# A minibinder against a Neisseria DUF2262 protein

The target is a DUF2262 domain-containing protein from Neisseria, possibly just one domain of it.

Target sequence: MIFGDPYLFGIWLEKVDSWNSLDFENKSEGICAIFINGHMIPNQLPEKSTFLDNSIRSLTNFFEVIDNLENEKLFNLSKEDRFKFFEKTVHYKNQDLSEEDSFVFWQYCLTDYIDNPMECDNIWYVSFQNKEKLIYLYYDIIYEMEFEKGTIKQVIGQALKSKP

Starting design: HLTEEERDLANQLYAYVDLMRAAVEEDNEEIYFAALRSFGRTLRELDEPLYDEAYAKVRRAARESGGWEEYLDALEAIIDEIRAR

Here is the predicted structure of the unmutated complex.
Amino acid sequence: MIFGDPYLFGIWLEKVDSWNSLDFENKSEGICAIFINGHMIPNQLPEKSTFLDNSIRSLTNFFEVIDNLENEKLFNLSKEDRFKFFEKTVHYKNQDLSEEDSFVFWQYCLTDYIDNPMECDNIWYVSFQNKEKLIYLYYDIIYEMEFEKGTIKQVIGQALKSKP
Amino acid sequence: HLTEEERDLANQLYAYVDLMRAAVEEDNEEIYFAALRSFGRTLRELDEPLYDEAYAKVRRAARESGGWEEYLDALEAIIDEIRAR
Repeated sequence: MIFGDPYLFGIWLEKVDSWNSLDFENKSEGICAIFINGHMIPNQLPEKSTFLDNSIRSLTNFFEVIDNLENEKLFNLSKEDRFKFFEKTVHYKNQDLSEEDSFVFWQYCLTDYIDNPMECDNIWYVSFQNKEKLIYLYYDIIYEMEFEKGTIKQVIGQALKSKP
Repeated sequence: HLTEEERDLANQLYAYVDLMRAAVEEDNEEIYFAALRSFGRTLRELDEPLYDEAYAKVRRAARESGGWEEYLDALEAIIDEIRAR
């Protein structure tokens, strides 16, 4: 099912029974997709081989750390500069940071917390004060969405309580 | 007149219709029926007091529509009617 508002922020988590084999009862194949501003990410229909249990575990990890992802400097960058900073840094192209220090910025990547066998563009999270922002590419255009802090965490919490 | 929760459910229903359109275009029956099943569950939660009436409209649309485009347009119209109440 989809949780939250897919025209703002939503998560589609769903077990697909026809994708699952009796030999893999501890591994559930299903759908894990993110909706931002009516855009589905990944921007392709889900494929058989997405392991829902991995996405649930990873989303649980993001739920636990999201409140620590405050950064005034990154929050106040333009969406273009913020996107460039994250992409440059996690690909070890930021000359101001060591590889070890650069790796820490993967914590801000929401898409790193879903088990997605298809390549998709990263969704970057940051918060400051009472606001939070997502940045992502959708058909090669950088989009930014701003929410009241806690909105994303609440939707993730609803999805995790469903235990698909 | 919808609550915040009811608004979320209505927007989820619209998203399921869009997913069904995409699934038809890609000839993906598995995603189509997954979205359709979730549409039905979400419709029941949104319109619980009148679910049998809303479900009857969905079944009528399935019988009377000449193709998948007309059927999915009819499903959106049912959502529009619920929101307008």

All structures and binding effects here are model predictions, and experiments might show something different.

## Helices 1 and 2 against the target's strands and loops

Round 1 changes S to F at position 38, in the binder's helix 2, and is predicted to weaken binding sharply. The serine hydrogen bonds to E14, on a target strand, while the phenylalanine variant cannot be placed reliably on the target. A bulky ring with no hydroxyl probably suits neither the space nor the neighboring carboxylate. The starting design remains the reference, the best design so far and the base for each new edit.

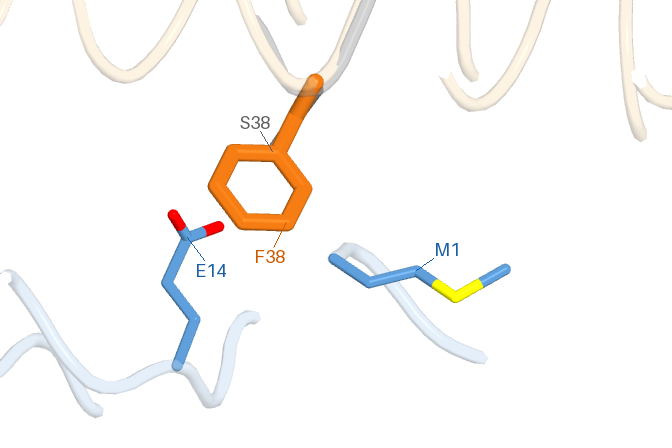
S to F at position 38 beside target M1 and E14, with the old side chain gray, the new one orange and target residues blue. Here and below, any dashes link polar atoms that lie close in one sampled model; only those that persist from model to model count as bonds in the text.

Round 2, N to Y at position 11 in helix 1, is predicted to weaken binding. The asparagine lies against the target's D5, P6 and Y7 and hydrogen bonds to D5. Tyrosine keeps the packing but loses the bond, and binder R41 also loses contact with target M1. The short amide seems to offer a polar fit that the ring cannot reproduce.

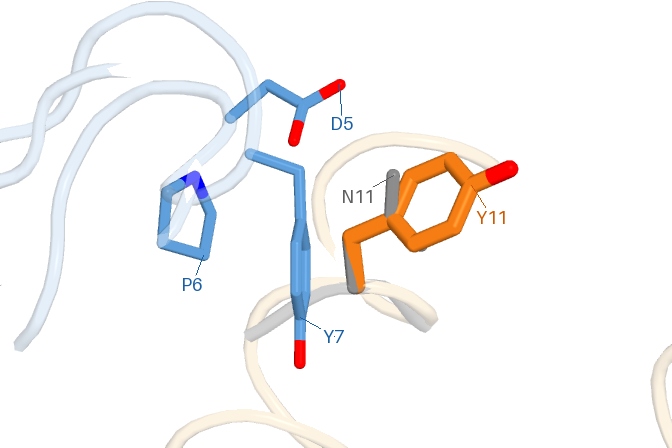
N to Y at position 11, with target D5, P6 and Y7.

In round 3, I to L at position 31 in helix 2 brings a large predicted weakening of binding. The isoleucine nestles among the target's W19, I31, L45 and P46, but with leucine the model finds no convincing arrangement of the complex. The two side chains are isomers, which suggests that this hydrophobic site is sensitive to where the chain branches.

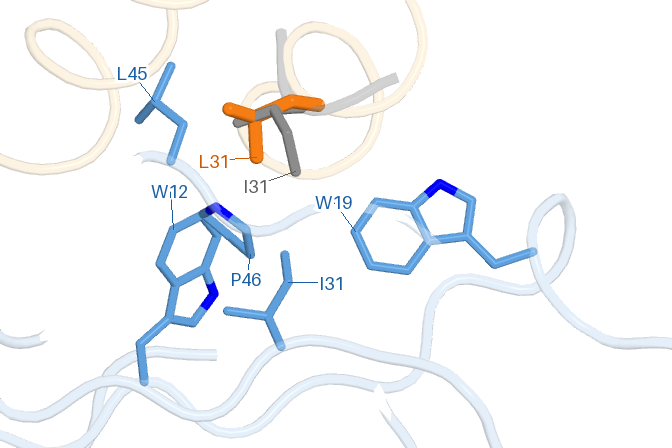
I to L at position 31, with target W12, W19, I31, L45 and P46.

Round 4 tries E to Q at position 45, further along helix 2, and predicted binding weakens. Both side chains only graze target M1, so the contacts do not explain the loss.

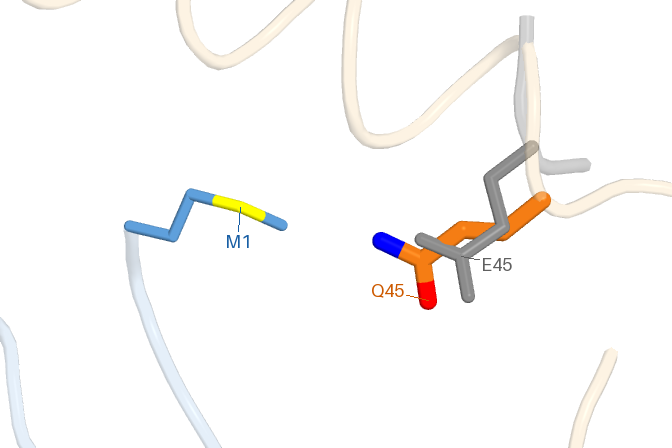
E to Q at position 45, with target M1.

Y to F at position 16 in helix 1, the edit of round 5, is predicted to weaken binding. The tyrosine rests on target I2 and hydrogen bonds to its backbone. Phenylalanine still meets I2 and adds contact with target W12, but it has no hydroxyl to make the bond. The added packing apparently does not make up for that.

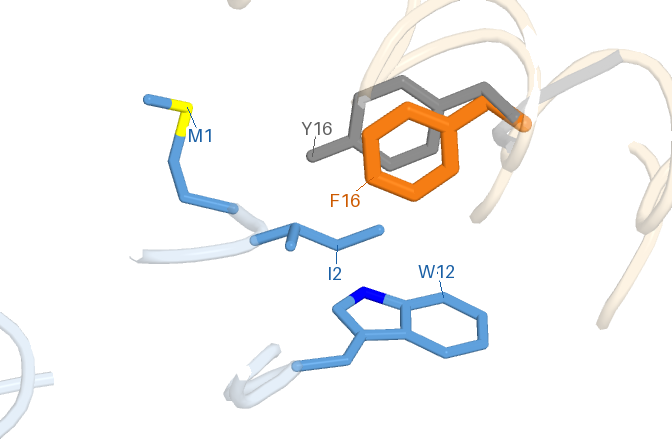
Y to F at position 16, with target M1, I2 and W12.

## The loop after helix 1 and contacts near the target's N-terminus

Round 6 changes N to Q at position 28, in the loop between the binder's first two helices, and is predicted to strengthen binding. The asparagine brushes target L45 and P46, and the glutamine brushes only P46, so these contacts give little explanation. In a later model Q28 hydrogen bonds to the P46 backbone, hinting that the longer reach helps. This variant becomes the reference.

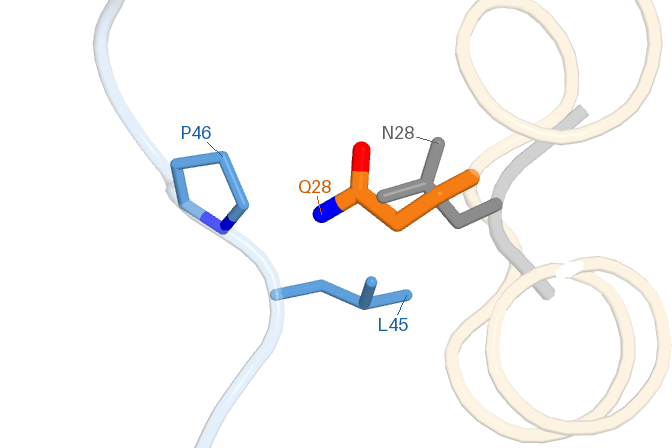
N to Q at position 28, with target L45 and P46.

With D to I at position 8 in helix 1, round 7 is predicted to strengthen binding. The aspartate lies against target G4 and D5, putting two negative charges close together. Isoleucine gives up G4 but keeps the contact with D5 and carries no charge. Relief of that repulsion is the likely benefit, and I8 joins Q28 in the reference.

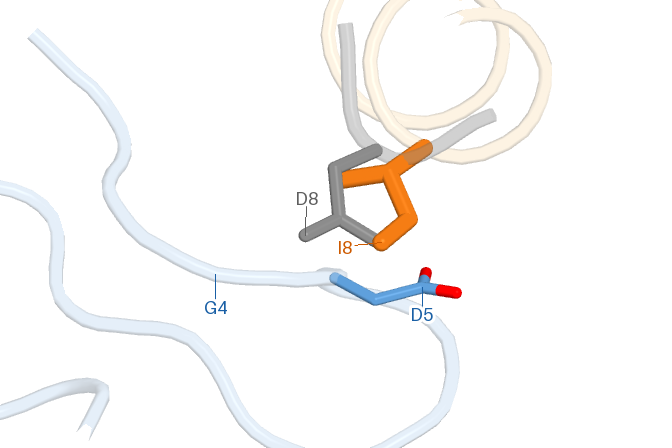
D to I at position 8, with target G4 and D5.

Round 8 makes the edit Y to H at position 16, which is predicted to weaken binding. In the current reference, the tyrosine touches target M1 as well as I2 and keeps its backbone hydrogen bond. Histidine retains only the packing on I2, and binder A34 loses contact with target E14. Taken with round 5, this suggests that the site needs a hydrogen-bonding group held at the full reach of a tyrosine.

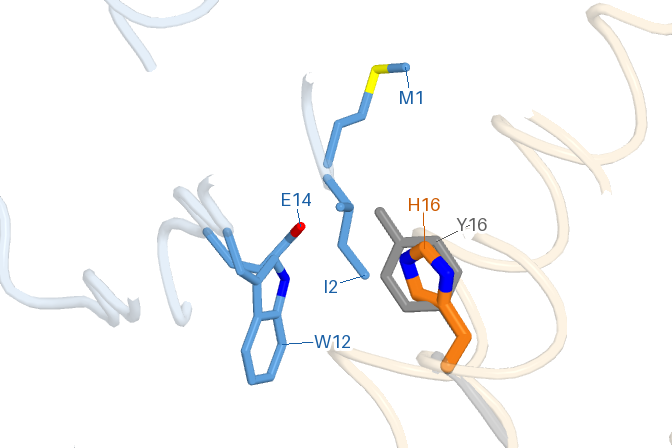
Y to H at position 16, with target M1, I2, W12 and E14.

## Charged side chains on helices 1 and 2

Round 9, R to E at position 37 in helix 2, leaves predicted binding about the same. The arginine forms a salt bridge with target D17, whereas glutamate has no lasting partner. Binder Y16 and R41 also lose their contacts with target M1. Since even a charge reversal is tolerated, the bridge probably contributes little, as is common for pairs exposed to water. The reference keeps R37.

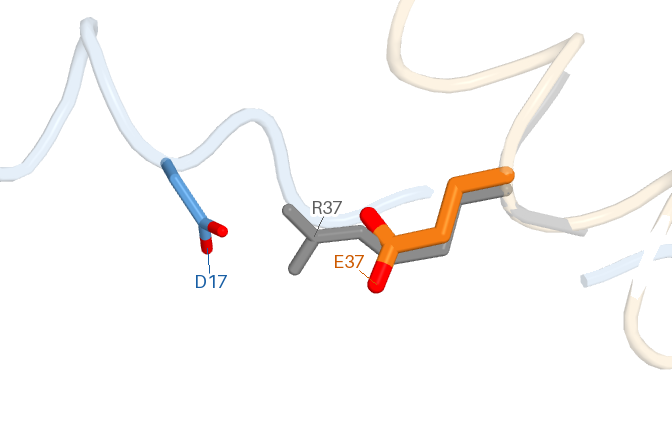
R to E at position 37, with target D17.

In round 10, D to V at position 18 in helix 1 is predicted to make little difference to binding. The aspartate only skims target Y7, and valine makes no consistent contact. Unlike at position 8, there is no evident repulsion with the target to relieve, and the edit is not kept.

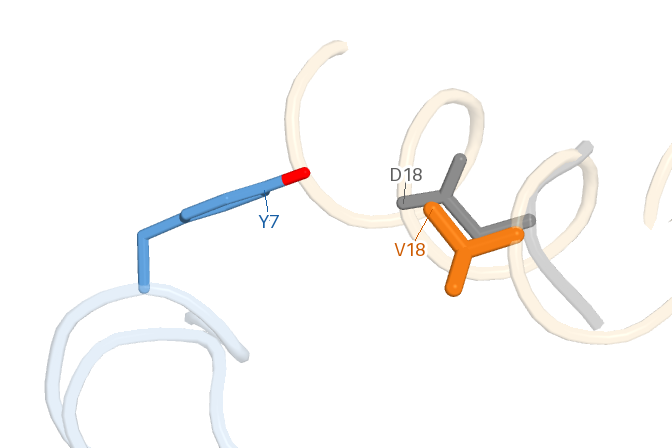
D to V at position 18, with target Y7.

Round 11 changes E to R at position 45, with essentially no effect on predicted binding, so the glutamate stays. Arginine, like the glutamate it replaces, makes only glancing contact with target M1. Because the opposite charge is tolerated, the loss with glutamine in round 4 cannot simply reflect a need for negative charge.

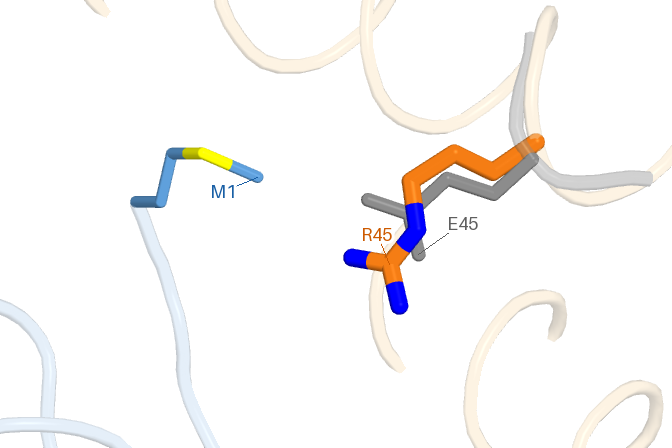
E to R at position 45, with target M1.

E to I at position 30 in helix 2, tried in round 12, is predicted to weaken binding. The glutamate hydrogen bonds to S18 and W19 on a target helix and also leans on S18. Isoleucine can only pack against W19. A hydrogen-bond acceptor appears to serve this spot better than a hydrocarbon, even with a tryptophan alongside.

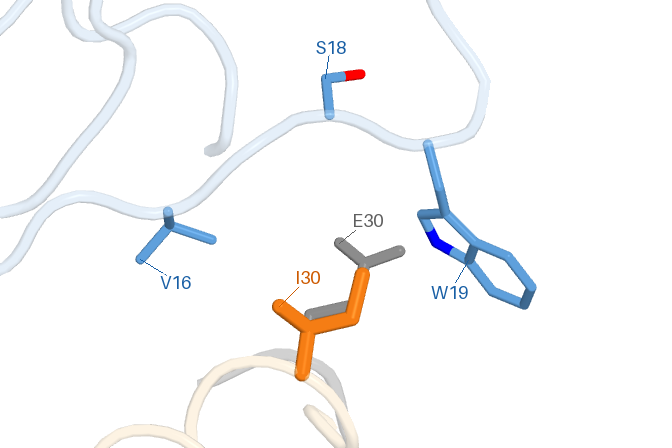
E to I at position 30, with target V16, S18 and W19.

## The middle of helix 2

Round 13 changes A to V at position 34, and predicted binding holds roughly steady. The alanine touches target E14, and valine extends this to target V16, while binder Q28 picks up target L45. At the same time, binder Y16 loses target M1 and binder I31 loses the target's I31. The gains and losses may cancel, and the reference keeps its alanine.

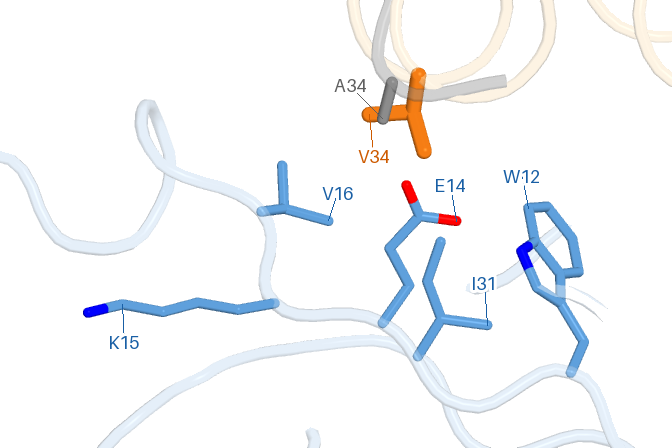
A to V at position 34, with target W12, E14, K15, V16 and I31.

Round 14, A to V at position 35, is predicted to strengthen binding. The alanine has no persistent contact with the target, and valine just reaches target W12, while binder I31 loses contact with target L45. Valine may fill a little space beside the tryptophan or help seat helix 2, though so light a touch does not fully explain the gain. V35 is carried forward with I8 and Q28.

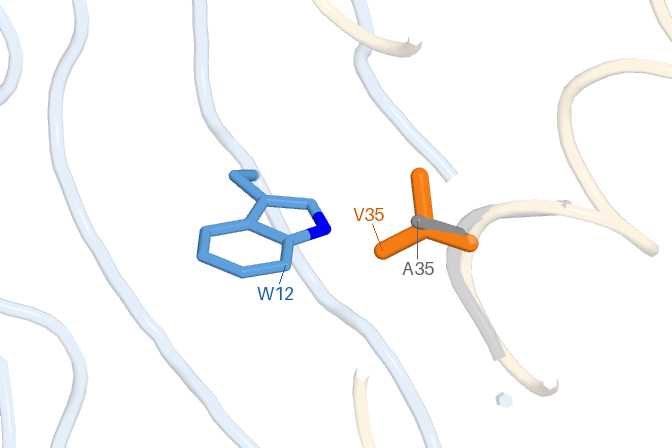
A to V at position 35, with target W12.

## Helix 1 and helix 4

In round 15, A to Q at position 22 in helix 1 leaves predicted binding largely unchanged. Both side chains rest on target L45, and glutamine adds a hydrogen bond to the backbone of target N43. Binder E26 also gains a bond to the L45 backbone, and binder Q28 and I31 come into contact with L45. These additions bring no clear benefit, perhaps because the polar groups must shed water to make them. The edit is set aside.

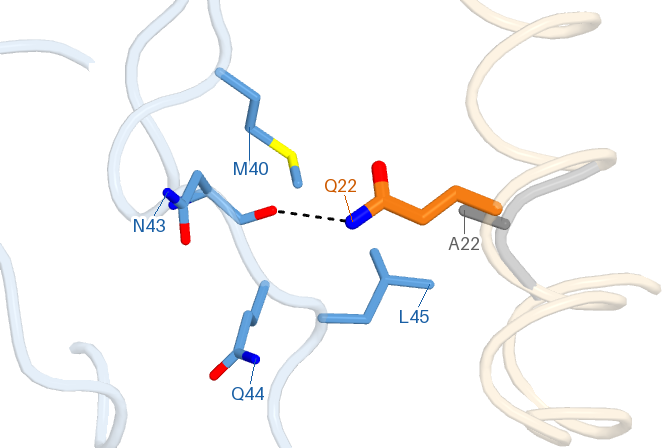
A to Q at position 22, with target M40, N43, Q44 and L45.

Y to F at position 71 in helix 4, round 16, has no appreciable predicted effect on binding. Neither ring makes sustained contact with the target, so removing this hydroxyl costs no interface bond, in contrast to position 16. The reference is unchanged.

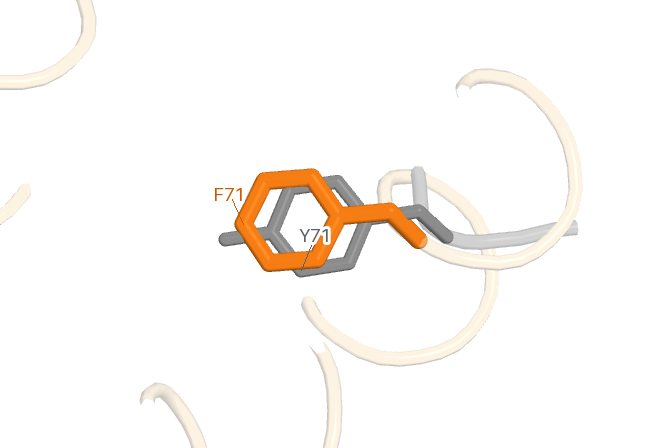
Y to F at position 71, with no target residue close enough to be drawn.

Round 17 changes Q to F at position 12 in helix 1 and is predicted to weaken binding greatly. The glutamine hydrogen bonds to the backbone of target I2 and G4 while lying against I2 and P6. The phenylalanine variant has no dependable modelled position on the target. Its ring cannot make those bonds and is probably too bulky so close to the target's main chain.

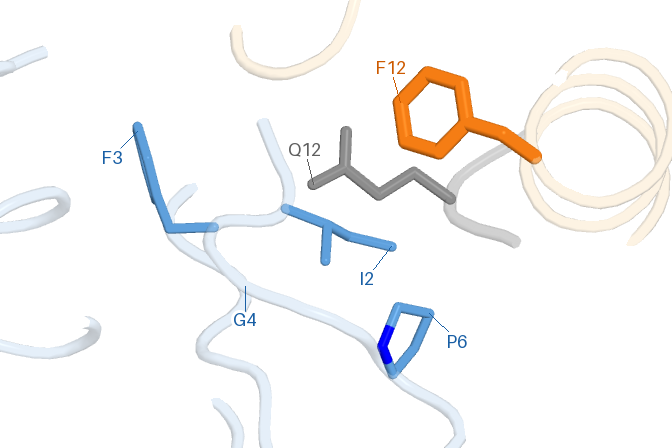
Q to F at position 12, with the variant laid onto the earlier design's pose, beside target I2, F3, G4 and P6.

## What this target wants from a binder

The best design is the reference from round 14, which carries D to I at position 8, N to Q at position 28 and A to V at position 35. It is predicted to bind far more strongly than the starting design, and its interface is modelled with confidence.

Final design: HLTEEERILANQLYAYVDLMRAAVEEDQEEIYFAVLRSFGRTLRELDEPLYDEAYAKVRRAARESGGWEEYLDALEAIIDEIRAR

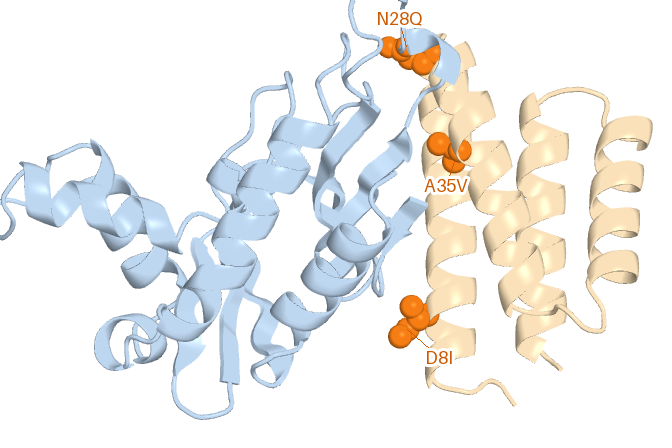
The whole final complex, with the target pale blue, the binder pale orange and the side chains that differ from the start as orange spheres.

The predictions favor well-placed polar groups along the target's N-terminal segment. On helix 1, that means asparagine at position 11 for target D5, glutamine at 12 for the backbone of target I2 and G4, and tyrosine at 16 for the I2 backbone. Position 8, beside target D5, does better with uncharged isoleucine than with aspartate.

On helix 2, they favor isoleucine at position 31 against the target's W19, I31 and P46, a small hydroxyl at 38 for target E14, and valine at 35 near target W12. Glutamate is preferred to isoleucine at 30, although its bonds to target S18 and W19 do not appear in the final model. In the preceding loop, glutamine at 28 reaches the target's P46 backbone. Binder L19 covers the target's hydrophobic W12, F35 and M40, but it is never varied, so its importance is untested.

The predictions argue against aromatic rings at positions 11, 12 and 38, leucine at 31, phenylalanine or histidine at 16 and, for unclear reasons, glutamine at 45. Positions 18, 22, 34, 37 and 71 tolerate the edits tried without gaining from them. Overall, the models favor keeping the close-fitting hydrogen bonds and hydrophobic shape, removing a like-charge pairing, and adding bulk only in small steps.